The starting design is a 64-residue minibinder that lays two helices against its target, ComF operon protein 2 from Sporolactobacillus.

Target sequence: MIIHNMMEDAVKDILEKQWGNLSISCYCSECKMDVLAMSLNRLKPHYIRNRAGMMYTKANLMTEQSRATILTAIVESSKVVSAHPCHR

Starting binder sequence: MSKFEKLAEEIVEKMFKMPKTFLMTIEQLKKRSGEPSANDIETVFRIESSELEEDIRKLIKAYQ

Predicted structure:
């Protein structure tokens, strides 16, 4: 039995699409993963167990309000990562 | 109403939604982090503009 946080999918989709549009000091894959992780930690998780929950949760996460919340977390996280990149 | 008049109306509808989604994101950012910087505003505008441009391109392709 597995559970899945649908925010991982929602945030990842938006981040992949908008990565080049962020104001960040480093665009490497490690910094992208740092932004993803930090964004997820700033957001309320949406755990599901089955495919019916996945379908309903995905529709709810595509609202304008939910998208704005996710974008805000991504922008906040990108500012932190940009100031303190974890790689050299 | 012609096919292309309908396309123009759909484009206008998408253009009017962008100010709303832009302001929603700015308001959320303000609520969580305080007054947004000019760079924050520019970044959110760039993101919303990119989304709008892609949506419009998809609409035009659907009419080709």
């Amino acid at each position: 039995m597995i559970i899945h946080n649908m925010m991982e999918d929602a945030v990842k989709d938006i981040l992949e699409k908008q990565w080049g549009n962020l104001s960040i000091s480093c665009y490497c894959s490690e910094c992208k993963m740092d932004v993803l992780a930090m964004s997820l930690n700033r957001l309320k998780p949406h755990y599901i167990r089955n495919r019916a929950g996945m379908m309903y949760t995905k529709a709810n996460l595509m609202t304008e309000q939910s998208r704005a919340t996710i974008l805000t977390a991504i922008v906040e996280s990108s500012k932190v990562v940009s100031a303190h990149p974890c790689h050299r | 109403m012609s096919k292309f008049e309908k396309l123009a109306e759909e484009i206008v509808e998408k253009m009017f939604k962008m100010p709303k989604t832009f302001l929603m994101t700015i308001e959320q950012l303000k609520k969580r982090s305080g007054e947004p910087s000019a760079n924050d505003i520019e970044t959110v505008f760039r993101i919303e503009s990119s989304e709008l441009e892609e949506d419009i391109r998809k609409l035009i392709k659907a009419y080709q």

The binder's first helix follows the target helix from Glu64 to Glu76. Its second reaches target Lys17, Gln18, Asn21 and the loop at Leu22 and Ser23, as well as Arg67, Leu71 and Lys79. Nothing here is measured: every structure and every effect on binding comes from computation.

All changes are made to the binder. Each variant is built on, and compared with, the parent sequence, meaning the best design so far.

## Variant 1

Does predicted binding go up, down or stay flat with threonine 25 to valine, threonine 43 to valine and glutamate 48 to proline?

Result: Sharply down. No reliable bound structure emerges. In the parent, Thr25 grazes target Ala68, Leu71 and Thr72, Thr43 rests against target Leu22, and Glu48 forms a salt bridge with target Arg67. Proline lacks the backbone hydrogen a helix needs, so it is a plausible culprit, though not tested alone.

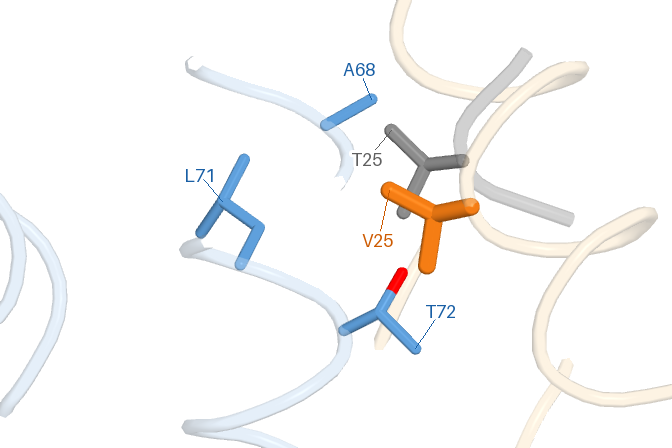
Threonine 25 to valine near target Ala68, Leu71 and Thr72, with the old side chain gray, the new one orange and target residues blue. Each close-up shows one of several predicted models, with close polar atoms joined by dashes; the text counts only contacts that most of the models share.

## Variant 2

What's the verdict on methionine 24 to glutamine, glutamine 28 to arginine, threonine 43 to valine and isoleucine 47 to valine?

Result: Unfavourable, with weaker predicted binding. The binder cannot be placed with confidence, so the cause is unclear. The changes replace Met24, which covers target Glu64, Gln65 and Ala68, and Gln28, which hydrogen-bonds to target Thr69. They also alter the side chains facing target Leu22 and Leu71.

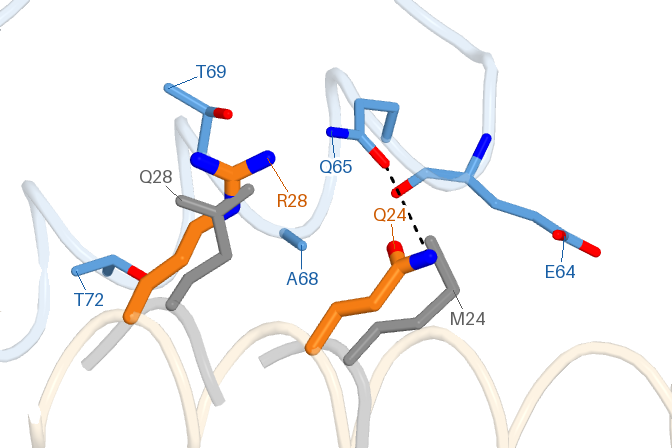
Glutamine 28 to arginine and methionine 24 to glutamine, with target Glu64, Gln65, Ala68, Thr69 and Thr72.

## Variant 3

Are glutamate 48 to leucine and isoleucine 60 to phenylalanine likely to reinforce the interaction?

Result: Yes, likely reinforced. Position 48 trades its salt bridge with target Arg67 for nonpolar contact with target Leu71, suggesting that this spot suits a hydrophobic side chain. Position 60 has no lasting target contact in either form, though it could help indirectly. Both changes enter the parent sequence.

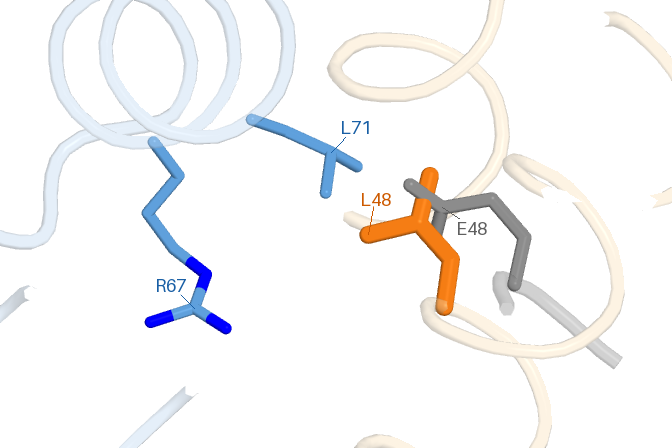
Glutamate 48 to leucine, with target Arg67 and Leu71.

## Variant 4

Up, down or flat: how do threonine 25 to alanine, glutamine 28 to glutamate and asparagine 39 to glutamate affect predicted binding?

Result: Far down. Ala25 loses touch with target Leu71, although its backbone hydrogen-bonds to target Thr72. Glu28 gives up target Ala68, keeps the bond to Thr69 and adds one to Gln65. Glu39 retains the bond to target Ser23. Thinner packing around the first helix may outweigh the added hydrogen bonds.

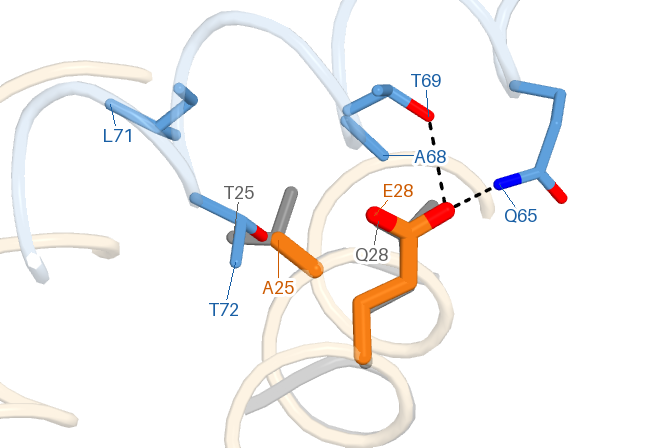
Glutamine 28 to glutamate and threonine 25 to alanine, with target Gln65, Ala68, Thr69, Leu71 and Thr72.

## Variant 5

How should we judge lysine 20 to serine, glutamine 28 to lysine, serine 33 to glutamine and glutamate 51 to lysine?

Result: Unfavourable, as modelled binding weakens. Ser20 and Gln33 gain hydrogen bonds to target Glu64 and Lys79 respectively, and Lys28 keeps glutamine's contacts. Lys51, however, replaces a salt bridge to target Arg67 with a positive charge that hardly reaches the surface. That charge reversal may contribute.

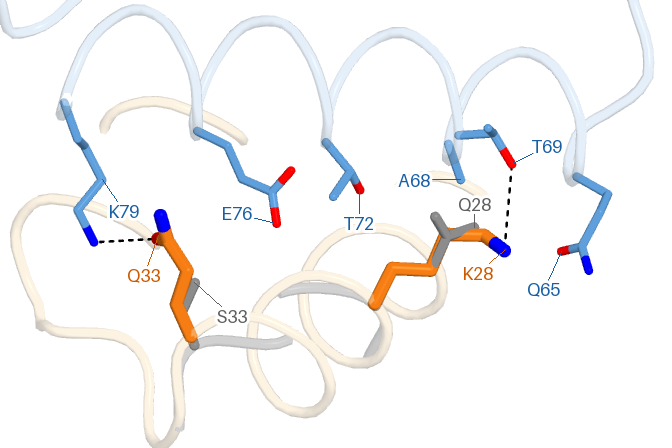
Glutamine 28 to lysine and serine 33 to glutamine, with target Gln65, Ala68, Thr69, Thr72, Glu76 and Lys79.

## Variant 6

Is the interaction likely to be strengthened by arginine 32 to alanine and leucine 48 to glutamine?

Result: No, likely undermined. Ala32 escapes the like charge of target Arg42 but forfeits the salt bridge to target Glu76. Gln48 still meets target Leu71, now with a polar group. Either the lost polar link or the poorer hydrophobic match could be responsible.

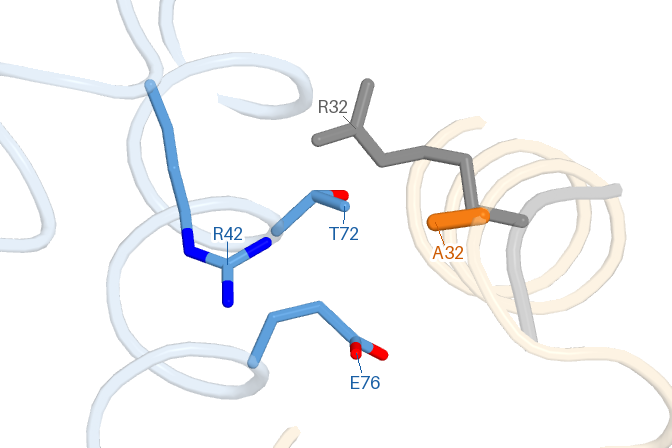
Arginine 32 to alanine, with target Arg42, Thr72 and Glu76.

## Variant 7

Is predicted binding up, down or flat with just threonine 25 to alanine and glutamine 28 to glutamate?

Result: Steeply down. Again Ala25 loses target Leu71, and Glu28 loses target Ala68 while keeping its bond to Thr69. This pair therefore produces a large drop without the change at position 39, although its members' shares remain unknown.

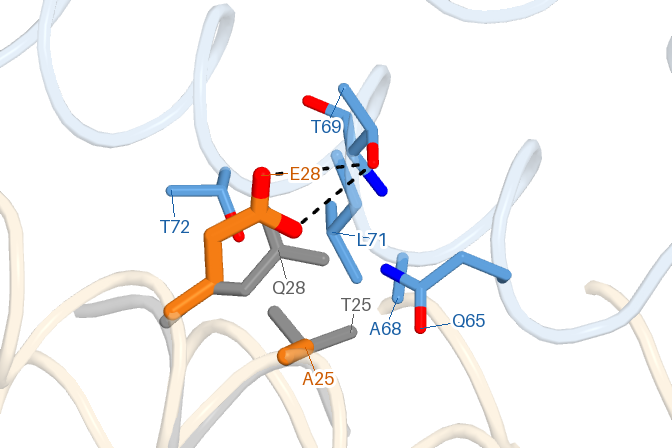
Glutamine 28 to glutamate and threonine 25 to alanine beside target Gln65, Ala68, Thr69, Leu71 and Thr72.

## Variant 8

What's the verdict on threonine 21 to isoleucine, asparagine 39 to glutamate and threonine 43 to valine?

Result: Favourable: predicted binding improves. Ile21 adds target Glu64 to its contacts with Arg67 and Ala68. Glu39 keeps its hydrogen bond to target Ser23 and lies closer against it, while Val43 covers both target Leu22 and Ser23. Replacing hydroxyls with hydrocarbon plausibly improves the fit, since even charged target residues have nonpolar stems. All three changes carry forward.

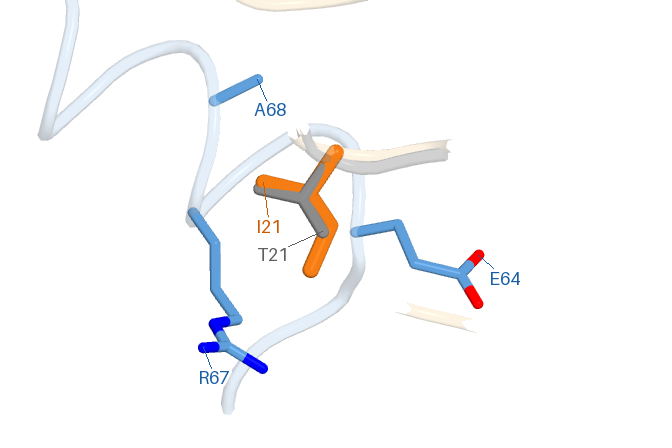
Threonine 21 to isoleucine, with target Glu64, Arg67 and Ala68.

## Variant 9

Would lysine 20 to phenylalanine, glutamine 28 to serine and valine 44 to tryptophan be expected to reinforce the interaction?

Result: No, likely severely undermined. Phe20 loses the salt bridge to target Glu64, and Ser28 no longer reaches target Thr69 or Thr72. Trp44 presses against target Leu71, Thr72 and Val75, and the binder shifts, with Ile21 losing its contacts. The large ring may wedge the partners apart.

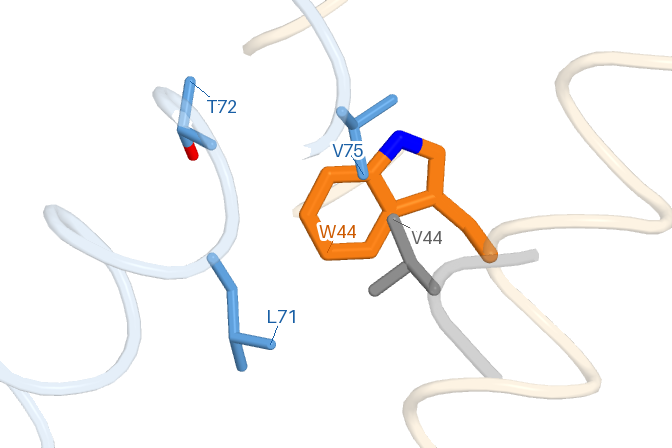
Valine 44 to tryptophan, with target Leu71, Thr72 and Val75.

## Variant 10

Up, down or flat: where does predicted binding go with lysine 17 to glutamate, isoleucine 21 to leucine, leucine 29 to isoleucine and serine 33 to glutamine?

Result: Down. Glu17 gains a salt bridge to target Arg67, but both it and Leu21 let go of target Glu64. Ile29 loses target Glu76, and Gln33 moves the hydrogen bond from that residue to target Lys79. The new salt bridge is apparently not enough.

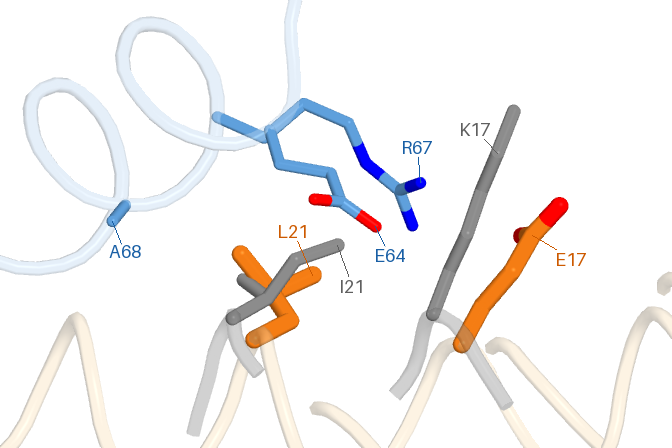
Isoleucine 21 to leucine and lysine 17 to glutamate, with target Glu64, Arg67 and Ala68.

## Variant 11

What should we make of leucine 29 to alanine and arginine 46 to serine?

Result: Strongly unfavourable, with much weaker predicted binding. Leu29 spans target Thr72, Val75 and Glu76, whereas alanine only brushes Thr72. Arg46 lies along target Asn21 and hydrogen-bonds to its backbone, which serine does not do. Both replacements appear too short to bridge the gap.

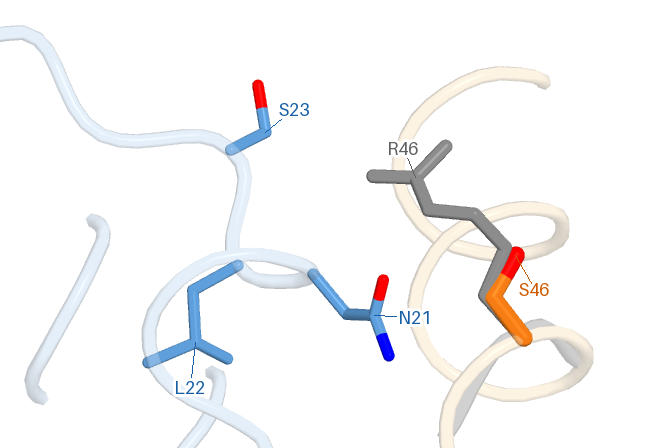
Arginine 46 to serine, with target Asn21, Leu22 and Ser23.

## Variant 12

Are glutamine 28 to glutamate, glutamate 39 to valine and arginine 46 to glutamate likely to firm up the interaction?

Result: No, likely weakened. Glu28 adds a hydrogen bond to target Gln65, but Val39 cannot bond to target Ser23 and Glu46 loses the bond to the backbone of target Asn21. A backbone carbonyl needs a donor, which arginine supplies and glutamate does not, so this edge probably loses its hold.

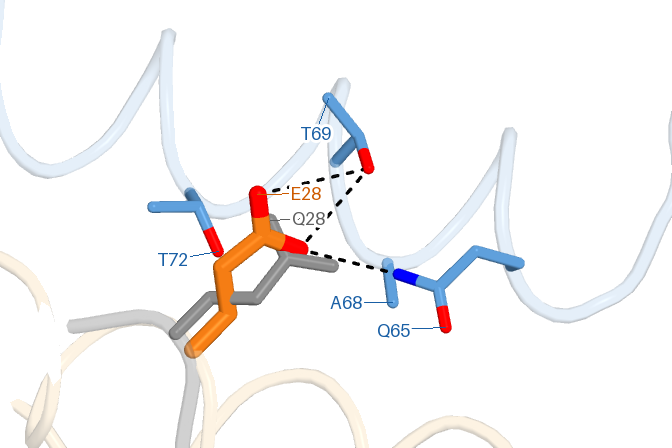
Glutamine 28 to glutamate, with target Gln65, Ala68, Thr69 and Thr72.

## Variant 13

Do leucine 29 to isoleucine, arginine 32 to histidine, isoleucine 47 to valine and serine 50 to glycine send predicted binding up, down or leave it flat?

Result: Up. Ile29 narrows its contact to target Val75. His32 swaps the salt bridge to target Glu76 for a hydrogen bond and avoids the clash of charges with target Arg42. Val47 adds target Asn21 to Gln18, Leu22 and Leu71, and Gly50 bonds to target Gln18 through its backbone. Smaller residues may let the second helix settle closer: Glu51 now bonds to target Gln18 instead of Arg67. All four changes join the parent sequence.

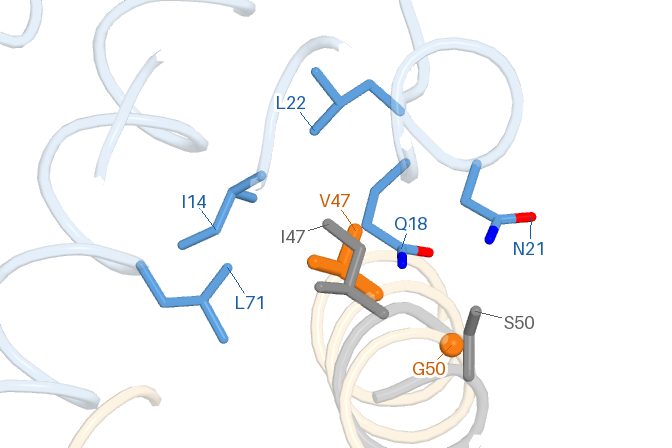
Isoleucine 47 to valine and serine 50 to glycine, with target Ile14, Gln18, Asn21, Leu22 and Leu71.

## Variant 14

What's the verdict on methionine 24 to tyrosine, serine 33 to tyrosine, valine 44 to methionine and aspartate 55 to tyrosine?

Result: Very unfavourable, with predicted binding far weaker. Tyr24 trades target Glu64 for Ala68, Tyr33 reaches target Arg42, Thr72 and Glu76, and Met44 meets target Thr72 and Val75. Tyr55 abandons the salt bridge to target Arg67. Ile21 also loses target Arg67 and Ala68, suggesting that the added bulk unseats the first helix.

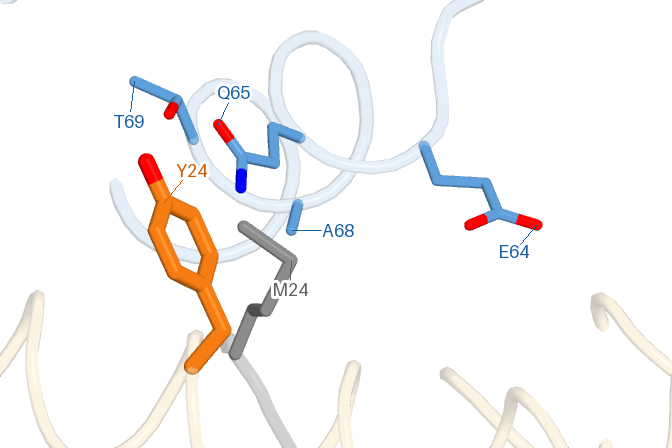
Methionine 24 to tyrosine, with target Glu64, Gln65, Ala68 and Thr69.

## Variant 15

Is the interaction likely to be reinforced by isoleucine 21 to threonine, glutamate 39 to asparagine and valine 47 to isoleucine?

Result: No, likely undermined. Each change restores a starting residue. Thr21 loses target Glu64 and Ala68, Asn39 keeps only its hydrogen bond to target Ser23, and Ile47 loses target Asn21. This supports the parent's three residues as a group.

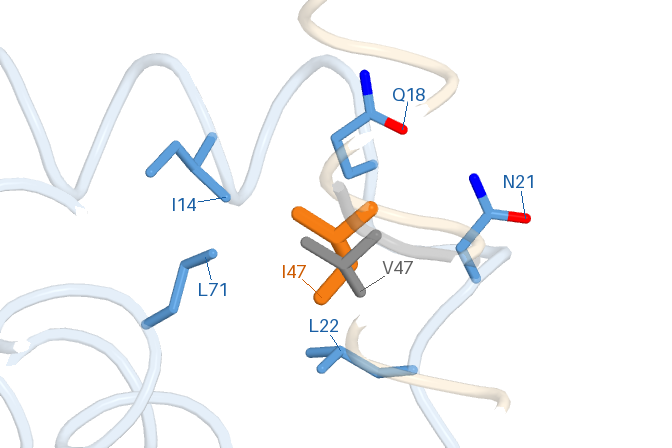
Valine 47 to isoleucine, with target Ile14, Gln18, Asn21, Leu22 and Leu71.

## Variant 16

Up, down or flat: how does predicted binding respond to glutamate 39 to glutamine, aspartate 55 to glutamate and arginine 57 to lysine?

Result: Flat. Gln39 keeps the contacts with target Ser23, Glu55 keeps the salt bridge to target Arg67, and Lys57 no longer sits near the like charge of target Lys17. Position 39 seems to need hydrogen bonding more than charge. The parent sequence stays.

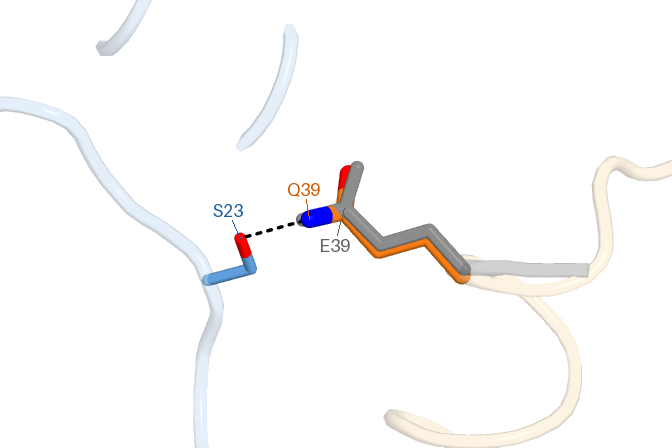
Glutamate 39 to glutamine, with target Ser23.

## Variant 17

How do we rate methionine 18 to serine, valine 43 to alanine, valine 44 to isoleucine and aspartate 55 to asparagine?

Result: Highly unfavourable, with a large fall in predicted binding. No dependable placement is found, so explanations are tentative. Alanine offers less to cover target Leu22 and Ser23, and asparagine lacks the charge to pair with target Arg67. Met18 and Val44 only skim the target in the parent.

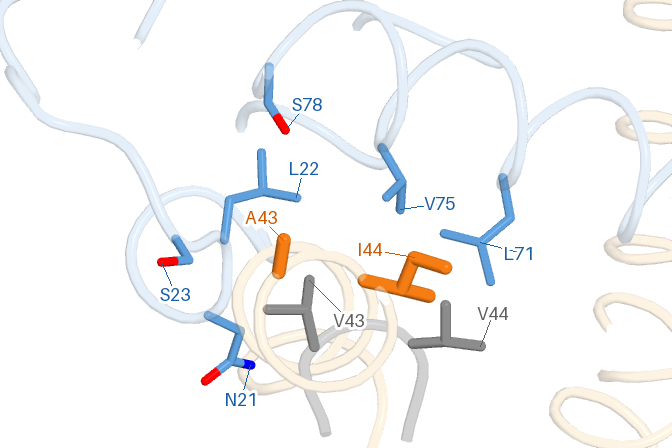
Valine 43 to alanine and valine 44 to isoleucine, laid onto the parent's pose, with target Asn21, Leu22, Ser23, Leu71, Val75 and Ser78.

## Variant 18

Are lysine 20 to asparagine, isoleucine 21 to leucine, histidine 32 to tyrosine and glutamate 54 to arginine likely to strengthen the interaction?

Result: No, likely greatly weakened. Asn20 hydrogen-bonds to target Glu64, and Leu21 keeps isoleucine's partners. Tyr32 spreads toward target Arg42 and Thr72 but loses the bond to Glu76. Arg54 pairs with target Asp13 while sitting beside the positive target Lys17. Elsewhere, Asp55 loses its salt bridge. These mixed shifts do not clearly explain so large a drop.

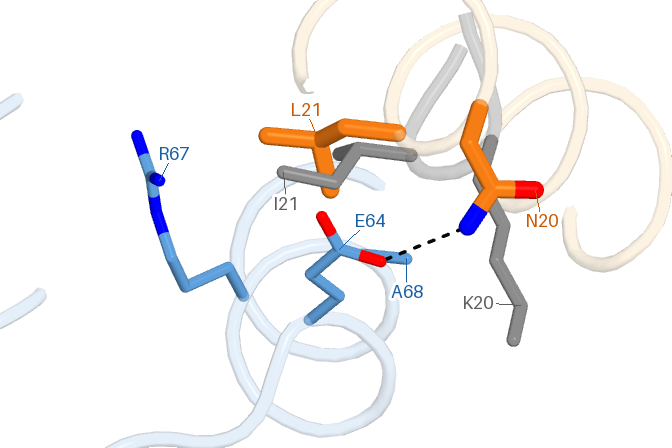
Isoleucine 21 to leucine and lysine 20 to asparagine, with target Glu64, Arg67 and Ala68.

## What the target wants

The best design is variant 13, which also carries the changes from variants 3 and 8. It is predicted to bind far better than the start, with a confidently modelled interface.

Final binder sequence: MSKFEKLAEEIVEKMFKMPKIFLMTIEQIKKHSGEPSAEDIEVVFRVLSGELEEDIRKLFKAYQ

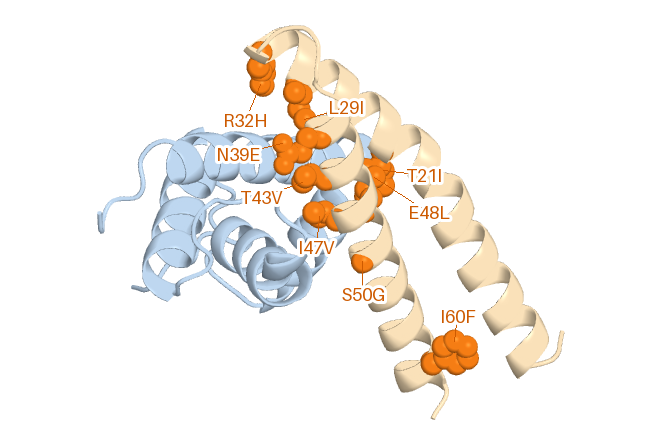
The final complex, with the target pale blue, the binder pale orange and side chains that differ from the start as orange spheres.

Because changes come in groups, these preferences are inferences. The predictions favor a centre of modest, mostly nonpolar binder side chains: Ile21 and Met24 around target Glu64, Thr25 and Leu48 at target Leu71, Ile29 at target Val75, and Val43 and Val47 at target Leu22. Tiny Gly50 suits the approach to target Gln18.

Around that centre, they favor polar side chains that reach their partners: Gln28 to target Thr69 and Thr72, His32 to target Glu76, glutamate or glutamine at 39 to target Ser23, Arg46 to the backbone of target Asn21, and Glu51 to target Gln18. Acidic residues at 40 and 55 pair with target Lys79 and Arg67.

They disfavor variants with proline in the second helix, alanine at 25, 29 or 43, replacements for Gln28 or Arg46, larger residues at 44, or aromatic rings along the first helix's contact face. An added hydrogen bond or salt bridge is, by these predictions, a poor trade if it disturbs the central fit.